Interviewer: A tyrosine sits on a helix between a loop and a strand in our target, a Neisseria glycosyltransferase family 4 protein. The binder facing it is a nanobody.

Target sequence: MELKIDIATNNFKHGGGTESYTLDLVKGLNRQNITPTVYATKFDHGIPEYAMIEPRLIDQRRTPKKLRSFLFSSRLAQTRKNSAAKLVACHHADYADLLICGGTHLGYLHHMAQKPNLLDRLAIRRNRSNYATAKSIMAHSHMMQHELVGLYGVPPERIQVAPPPAPVRTLRSTPTRTTRRWSQ

Starting nanobody: EVQLLESGGGEVQPGGSLRLSCAASGFPVSDLAMSWYRQAPGKQREWVSTIFKLGTIDYAESVKGRFTISRDNAKNTLYLQMSSLRAEDTAVYYCATVFRSSGGGGGDPSVLYWGQGTLVTVKP

The predicted pose of the binder on its target:
Amino acid sequence: MELKIDIATNNFKHGGGTESYTLDLVKGLNRQNITPTVYATKFDHGIPEYAMIEPRLIDQRRTPKKLRSFLFSSRLAQTRKNSAAKLVACHHADYADLLICGGTHLGYLHHMAQKPNLLDRLAIRRNRSNYATAKSIMAHSHMMQHELVGLYGVPPERIQVAPPPAPVRTLRSTPTRTTRRWSQ
Amino acid sequence: EVQLLESGGGEVQPGGSLRLSCAASGFPVSDLAMSWYRQAPGKQREWVSTIFKLGTIDYAESVKGRFTISRDNAKNTLYLQMSSLRAEDTAVYYCATVFRSSGGGGGDPSVLYWGQGTLVTVKP
Repeated sequence: MELKIDIATNNFKHGGGTESYTLDLVKGLNRQNITPTVYATKFDHGIPEYAMIEPRLIDQRRTPKKLRSFLFSSRLAQTRKNSAAKLVACHHADYADLLICGGTHLGYLHHMAQKPNLLDRLAIRRNRSNYATAKSIMAHSHMMQHELVGLYGVPPERIQVAPPPAPVRTLRSTPTRTTRRWSQ
Repeated sequence: EVQLLESGGGEVQPGGSLRLSCAASGFPVSDLAMSWYRQAPGKQREWVSTIFKLGTIDYAESVKGRFTISRDNAKNTLYLQMSSLRAEDTAVYYCATVFRSSGGGGGDPSVLYWGQGTLVTVKP
């Protein structure tokens, strides 16, 4: 009955859309008293979300930077080999129970009117595998859904559309414990 | 009431050892990730080590191999065993945890809670 969640991301830190989505997911799970295991290539130890997880490093320091995204899924699978948890992938992974999609490589190339080079072709092939093996895909917009269906042939019934959370523009109250203690 | 009380700091020669303790009250140390941070004079506070709820341990590169984090659930205490100490290790050391404020609506953030700190001085 206990829900166990694995999250895969590249960098566990404040950052762009993928990084922010991952942190928001971790915070949401924490509110539900779920401690996810997070697989990432880097962790920012200075953010509070680091204390909300069980970290698992995917060590890619011996891999040339251009190849890291292509080896991530296999290294994730090796690191997870004894895990029975549901997988939420926020980075390139095969066989996710839920794959988070904020854009497609083919959609980017079409938007920029660019022909794919060799690395682009490898990235498209990797993404096709990720999409084909995922049980469900969360697309952040209807445009992303159309890219998945039209460019990658993903069945629409496997895609759910949900925009990412809106940025918080109102400051929250400073917690009294943190303010009271840190400088004294 | 949640309290974290660090102790065990003091003066030590280079190459020496100290054991820091953080006595926790108001929660079991086994229930939360527990961390050590340090702040040297004139510097920003830096992360030293974390022991996670399920037992994973991580260290900053600058202390790896020299420091050992541990906890004793029966005494409800977090430890940092420091060895091969260097002048650069001189700092006030804090234990810390993320303690979630109760609330069903999700409006209350998790609070990073710190102890008062214990001073470690490594003599030149």

Designer: All structures and binding outcomes here are predicted, not measured. Residues are numbered sequentially along each chain, without an antibody scheme.

Interviewer: Is the p.Thr56Ile variant, in CDR2, a better binder than the start?

Designer: No, it is predicted to be far poorer. The binder's Thr56 hydrogen-bonds to the target's Glu54 and Arg56 and rests against Pro55 between them. Isoleucine yields no reliable pose, plausibly because it lacks the hydroxyl that suits this polar strand.

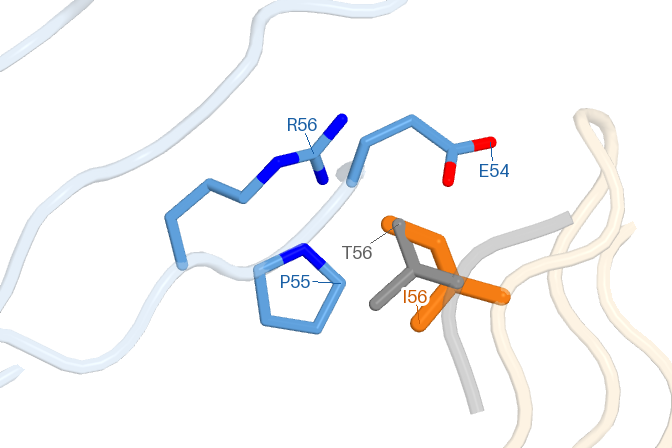
The p.Thr56Ile edit, with the old side chain gray, the new one orange, and target residues Glu54, Pro55 and Arg56 blue. Dashes in these pictures mark polar contacts in a single prediction; the text follows the consensus of the predictions, so the two can differ.

Interviewer: Consider p.Asp58Leu, also in CDR2. Does it raise, lower or preserve binding?

Designer: It sharply lowers predicted binding. Aspartate hydrogen-bonds to that target tyrosine, Tyr50. Leucine cannot, which may be why the nanobody no longer docks convincingly.

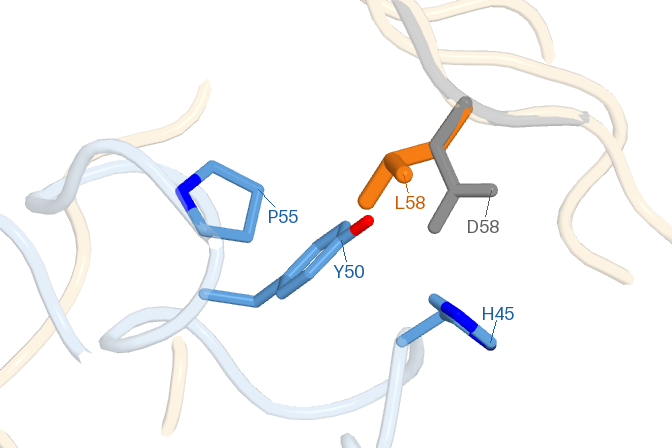
The p.Asp58Leu variant laid onto the earlier pose, near target His45, Tyr50 and Pro55.

Interviewer: Would I regret ordering p.Arg100Trp, in CDR3?

Designer: Not really; computed binding is about unchanged. Arginine's hydrogen bond to target Asn33 gives way to one with Asn30, plus packing against target Asn30 and Met52. The pose shifts and contacts with target Pro175 and Trp182 disappear, perhaps cancelling the gain. The start remains our working design.

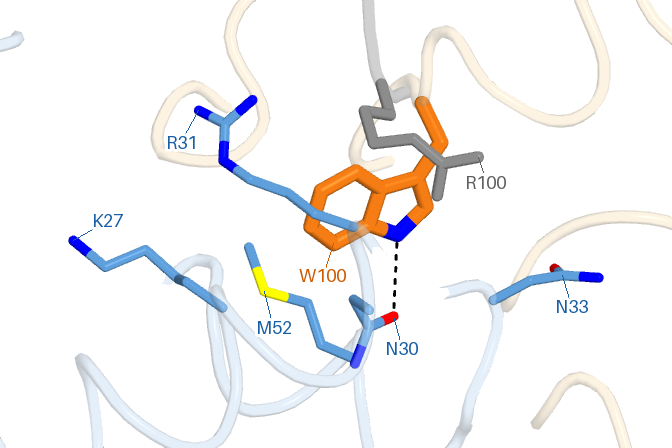
The p.Arg100Trp edit beside target Asn30, Asn33 and Met52.

Interviewer: Is p.Phe52Met, in CDR2, likely to hurt the interaction?

Designer: Yes, it is expected to. Methionine touches target Tyr50 and Pro55 as phenylalanine does, but the binder moves. Its Trp47 leaves target Tyr50, and its Thr56 loses target Pro55 and Arg56. The flat ring may keep those neighbours in position.

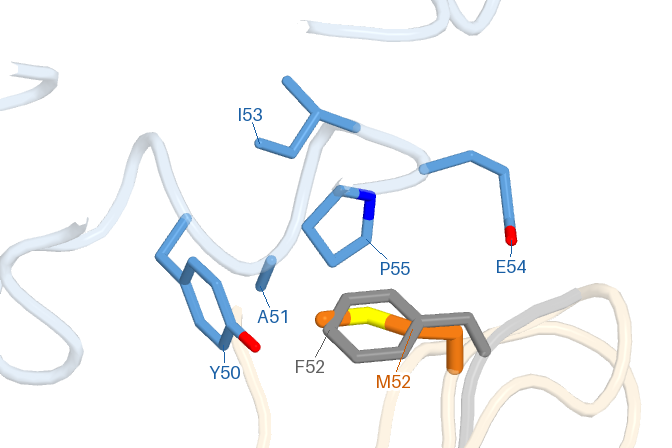
The p.Phe52Met edit with target Tyr50 and Pro55.

Interviewer: Does p.Leu112Phe, in CDR3, make a better binder than the working design?

Designer: Yes, the prediction is better. Leucine has no consistent partner, whereas phenylalanine lies against target Gly46, Ile47 and Pro48. Its broad ring seems to suit that surface enough to outweigh binder Val111 losing target Pro175. This becomes the working design.

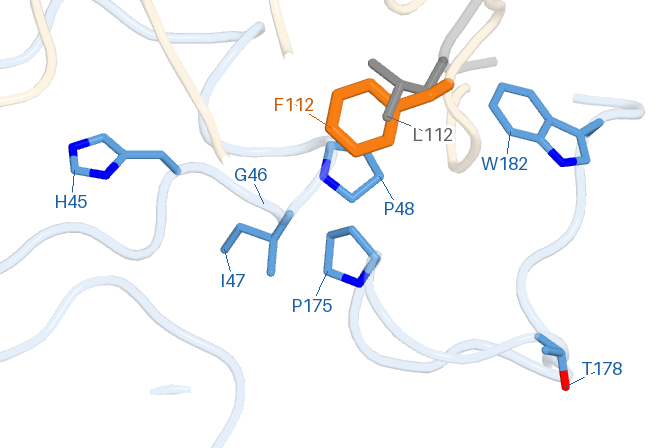
The p.Leu112Phe edit near target Gly46, Ile47 and Pro48.

Interviewer: Take p.Arg100Lys. Does binding rise, fall or hold?

Designer: It holds in the model. Lysine keeps the positive charge and the contact with target Asn30 but drops the hydrogen bond to Asn33, suggesting that bond matters little. Arginine stays.

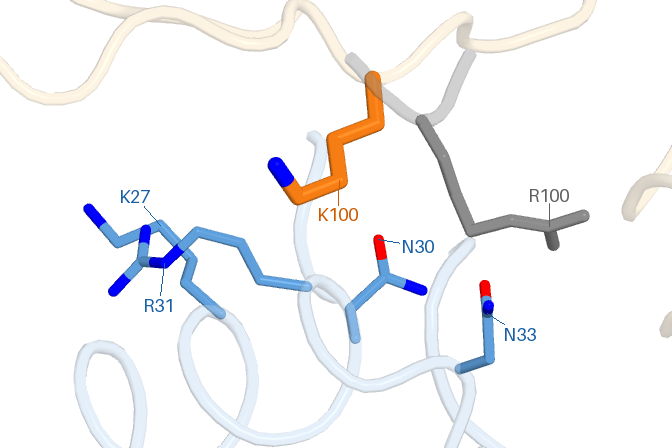
The p.Arg100Lys edit with target Asn30 and Asn33.

Interviewer: Is p.Phe52Ile an order I'd regret?

Designer: Probably; predicted binding gets much worse. Phenylalanine's fit against target Tyr50 and Pro55 is replaced by no dependable pose at all. Isoleucine is hydrophobic too, but its shorter, branched shape may not fill the same space.

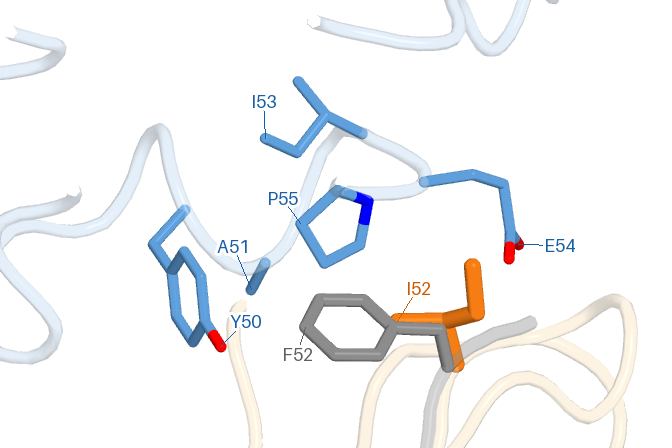
The p.Phe52Ile variant laid onto the earlier pose, by target Tyr50 and Pro55.

Interviewer: Would p.Phe112Trp harm the interaction?

Designer: No, it is predicted to stay about the same. Tryptophan keeps target Gly46 but loses Ile47 and Pro48. Meanwhile binder Leu54 gains target Thr35, and binder Arg100 stops leaning on target Asn30. The larger ring offers no evident advantage, so phenylalanine stays.

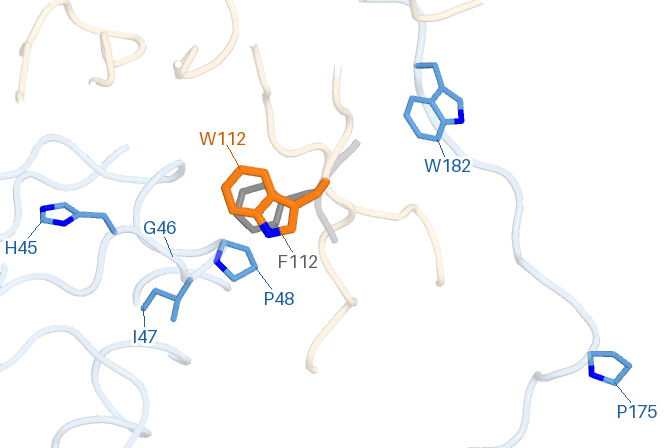
The p.Phe112Trp edit beside target Gly46, Ile47 and Pro48.

Interviewer: Is the p.Ser110Pro variant, in CDR3, better than the working design?

Designer: Yes, it is modelled as the better binder. Serine only grazes target Pro48 and Arg181, while proline nestles against Lys27, Pro48 and Met52 on the target's helices. Its ring adds nonpolar surface and restricts the backbone, and either could help. The edit carries forward.

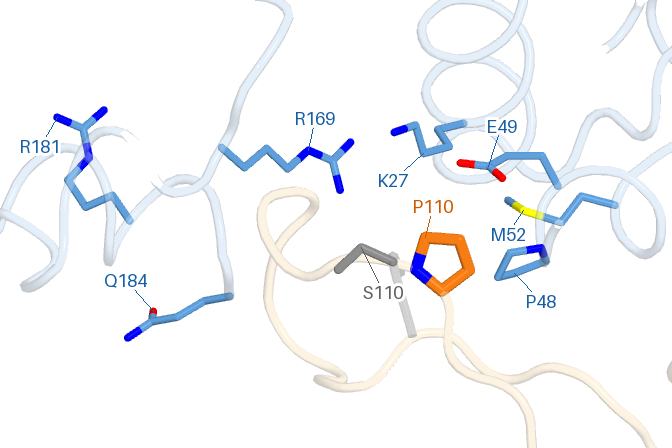
The p.Ser110Pro edit among target Lys27, Pro48 and Met52.

Interviewer: Consider p.Gly107Arg, in the same loop. Does it strengthen, weaken or preserve binding?

Designer: It preserves computed binding. The pose shifts, but neither residue holds a lasting contact with the target, so the added charge apparently finds no partner. Glycine remains.

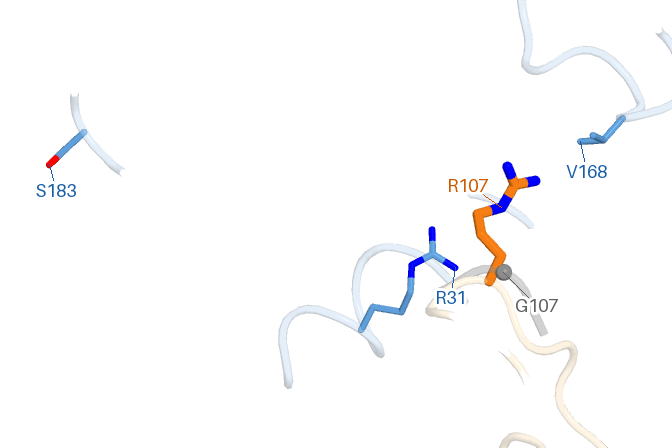
The p.Gly107Arg edit with target Arg31, Val168 and Ser183.

Interviewer: Would I regret ordering p.Phe52Leu?

Designer: Probably; binding is predicted to be far worse, with no trustworthy pose. Leucine branches further from the backbone than isoleucine yet fares similarly, which suggests that target Tyr50 and Pro55 favor the aromatic ring itself.

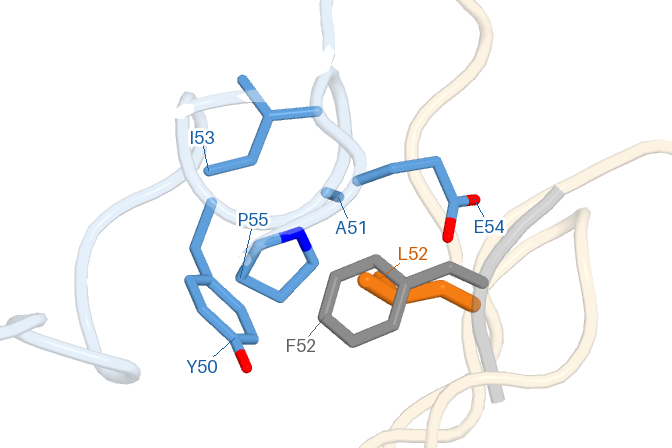
The p.Phe52Leu edit near target Tyr50 and Pro55.

Interviewer: Is p.Gly104His, in CDR3, likely to hurt?

Designer: No, the modelled interaction stays much the same. Neither glycine nor histidine steadily engages the target, so the ring seems merely tolerated. It is not kept.

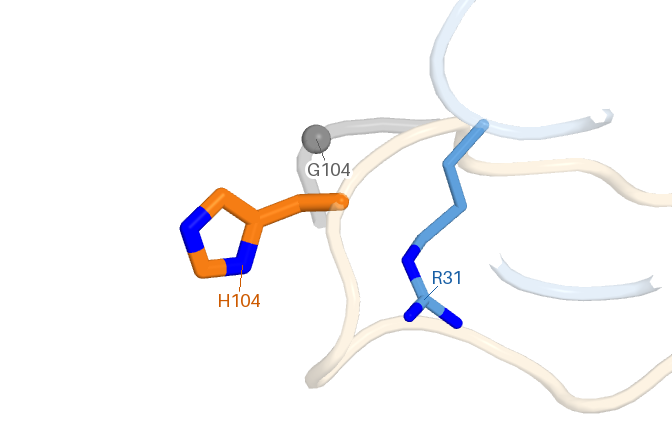
The p.Gly104His edit near target Arg31, with the old binder laid onto the new pose.

Interviewer: Does p.Gly107Asp beat the working design?

Designer: No, they are predicted to be on par. Unlike glycine, aspartate brushes target Arg31, and binder Arg100 gains a hydrogen bond to the backbone of target Lys27. Opposite charges attract, but such a glancing contact may be worth little. Glycine stays.

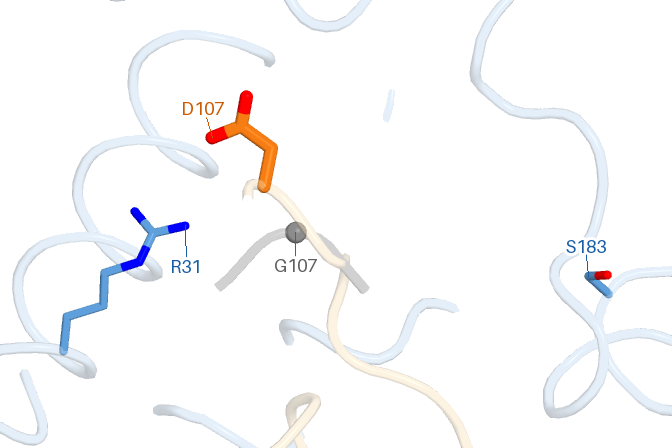
The p.Gly107Asp edit with target Arg31 and Ser183.

Interviewer: Take p.Pro109Tyr, also in CDR3. Does it raise, lower or preserve binding?

Designer: It is expected to preserve it. Proline has no stable contact, and tyrosine only skims target Arg177, probably burying little of its ring. Binder Arg100 gains a hydrogen bond to the backbone of target Asn30, without evident benefit. The working design stands.

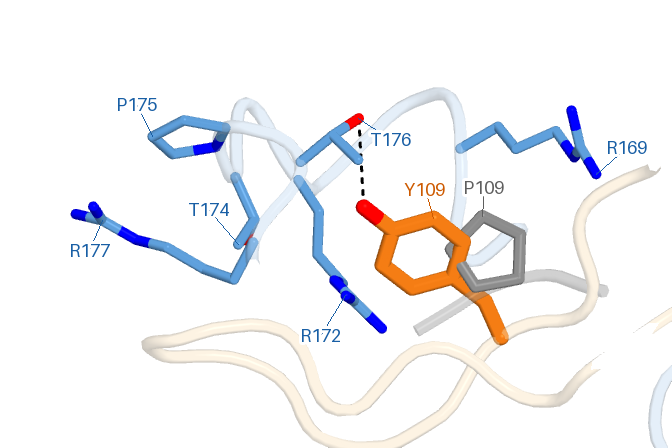
The p.Pro109Tyr edit near target Pro175 and Arg177.

Interviewer: Would I regret ordering p.Phe52Met together with p.Gly107Arg?

Designer: Probably; computed binding gets worse. Methionine retains target Tyr50 and Pro55, and arginine just reaches target Arg31. Binder Thr50 replaces Trp47 against the target's tyrosine, while binder Lys53 and Thr56 lose backbone hydrogen bonds to target Glu54. Methionine is the likelier cause, since the arginine alone is neutral.

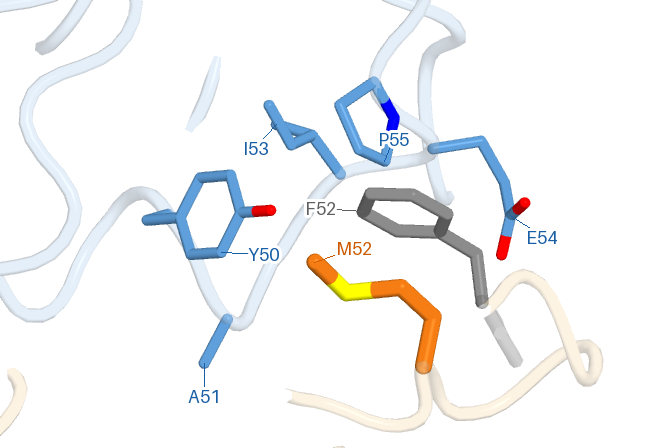
The p.Phe52Met edit beside target Tyr50, Glu54 and Pro55.

Interviewer: With Pro110 now in the binder, is p.Phe52Ile likely to hurt?

Designer: Yes, the predicted loss is again large, and the complex has no credible pose. The CDR3 proline apparently cannot make up for removing the ring from target Tyr50 and Pro55.

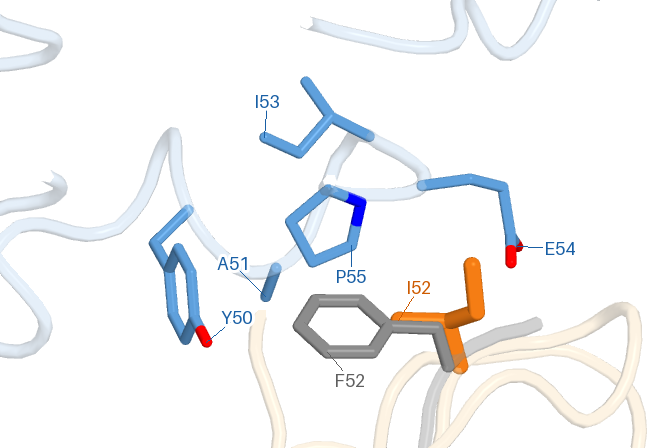
The p.Phe52Ile variant overlaid on the earlier pose, with target Tyr50 and Pro55.

Interviewer: Is the variant combining p.Asp58Glu and p.Arg100Trp a better binder?

Designer: Yes, it is predicted to be better, and both edits are kept. Glutamate loses aspartate's hydrogen bond, only brushing target Tyr50 and Pro55. Where arginine by now just grazes target Met52, tryptophan lies against the target's Lys27, Arg31 and Met52, whose long side chains can cushion an aromatic ring. Binder Asp108 also gains a backbone hydrogen bond to target Arg31. Neither edit can take sole credit: tryptophan alone is neutral in the starting design, and glutamate never appears alone.

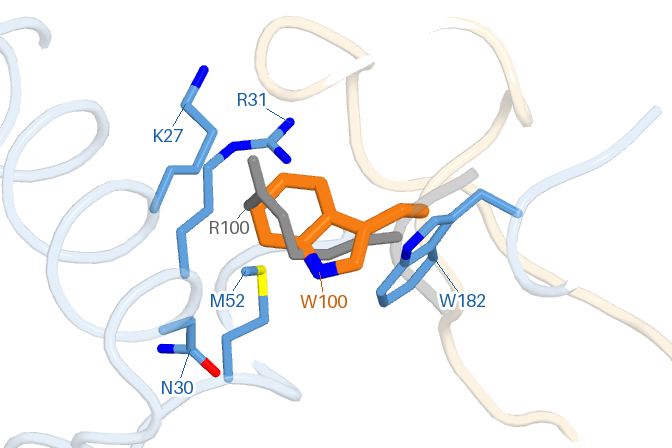
The p.Arg100Trp edit by target Lys27, Arg31 and Met52, with the old binder laid onto the new pose.

Interviewer: Consider p.Lys53Arg, in CDR2. Does binding rise, fall or hold?

Designer: Predicted binding holds. The backbone hydrogen bond to target Glu54 survives, and arginine adds a bond to target Thr35, which may do little more than replace one with water. Lysine stays.

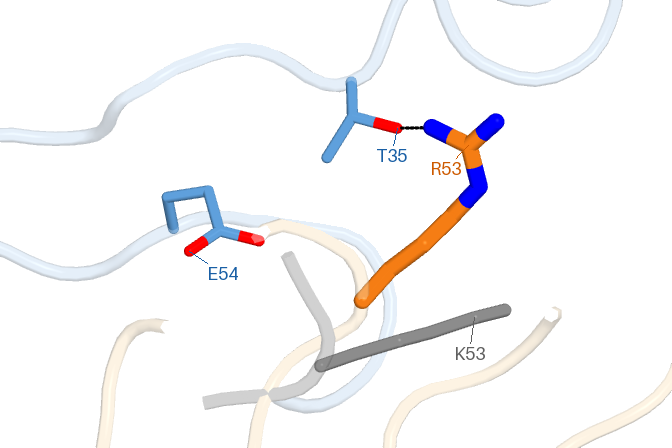
The p.Lys53Arg edit with target Thr35 and Glu54.

Interviewer: Which design comes out best overall?

Designer: The one carrying p.Asp58Glu, p.Arg100Trp, p.Ser110Pro and p.Leu112Phe. Its predicted binding is far better than the start's, and its interface is modelled with confidence.

Final nanobody: EVQLLESGGGEVQPGGSLRLSCAASGFPVSDLAMSWYRQAPGKQREWVSTIFKLGTIEYAESVKGRFTISRDNAKNTLYLQMSSLRAEDTAVYYCATVFWSSGGGGGDPPVFYWGQGTLVTVKP

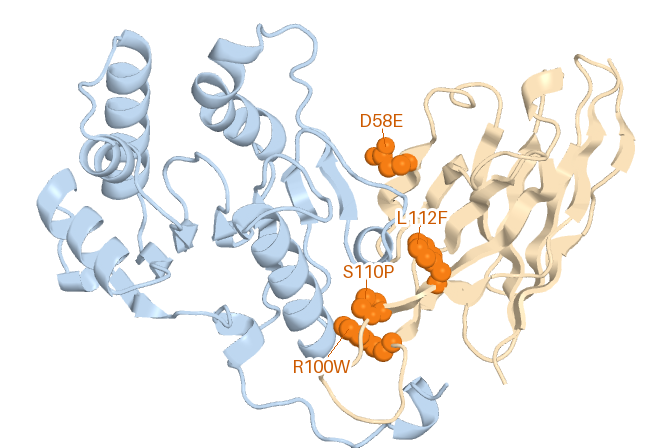
The whole final complex, with the target pale blue, the binder pale orange and side chains that differ from the start as orange spheres.

Interviewer: What does this target want from a binder?

Designer: In CDR2, the predictions favor an aromatic Phe52 against target Tyr50 and Pro55, and a hydroxyl-bearing Thr56 facing target Glu54 and Arg56. Backbone hydrogen bonds from binder residues 53, 54 and 56 fasten onto that same glutamate, while the framework's Tyr37 and Trp47 meet target His45.

In CDR3, they favor rings that lie against the target: Phe112 on its Gly46 to Pro48 stretch, and Pro110 on its Lys27, Pro48, Glu49 and Met52. Binder Trp100, covering target Lys27, Arg31 and Met52, is favored in the company of those rings and Glu58.

The edits at binder positions 104, 107 and 109 make little contact and bring no computed gain. What the predictions warn against is replacing the binder's Phe52 with a nonaromatic side chain, even a hydrophobic one, or trading its polar groups at 56 and 58 for plain hydrocarbon.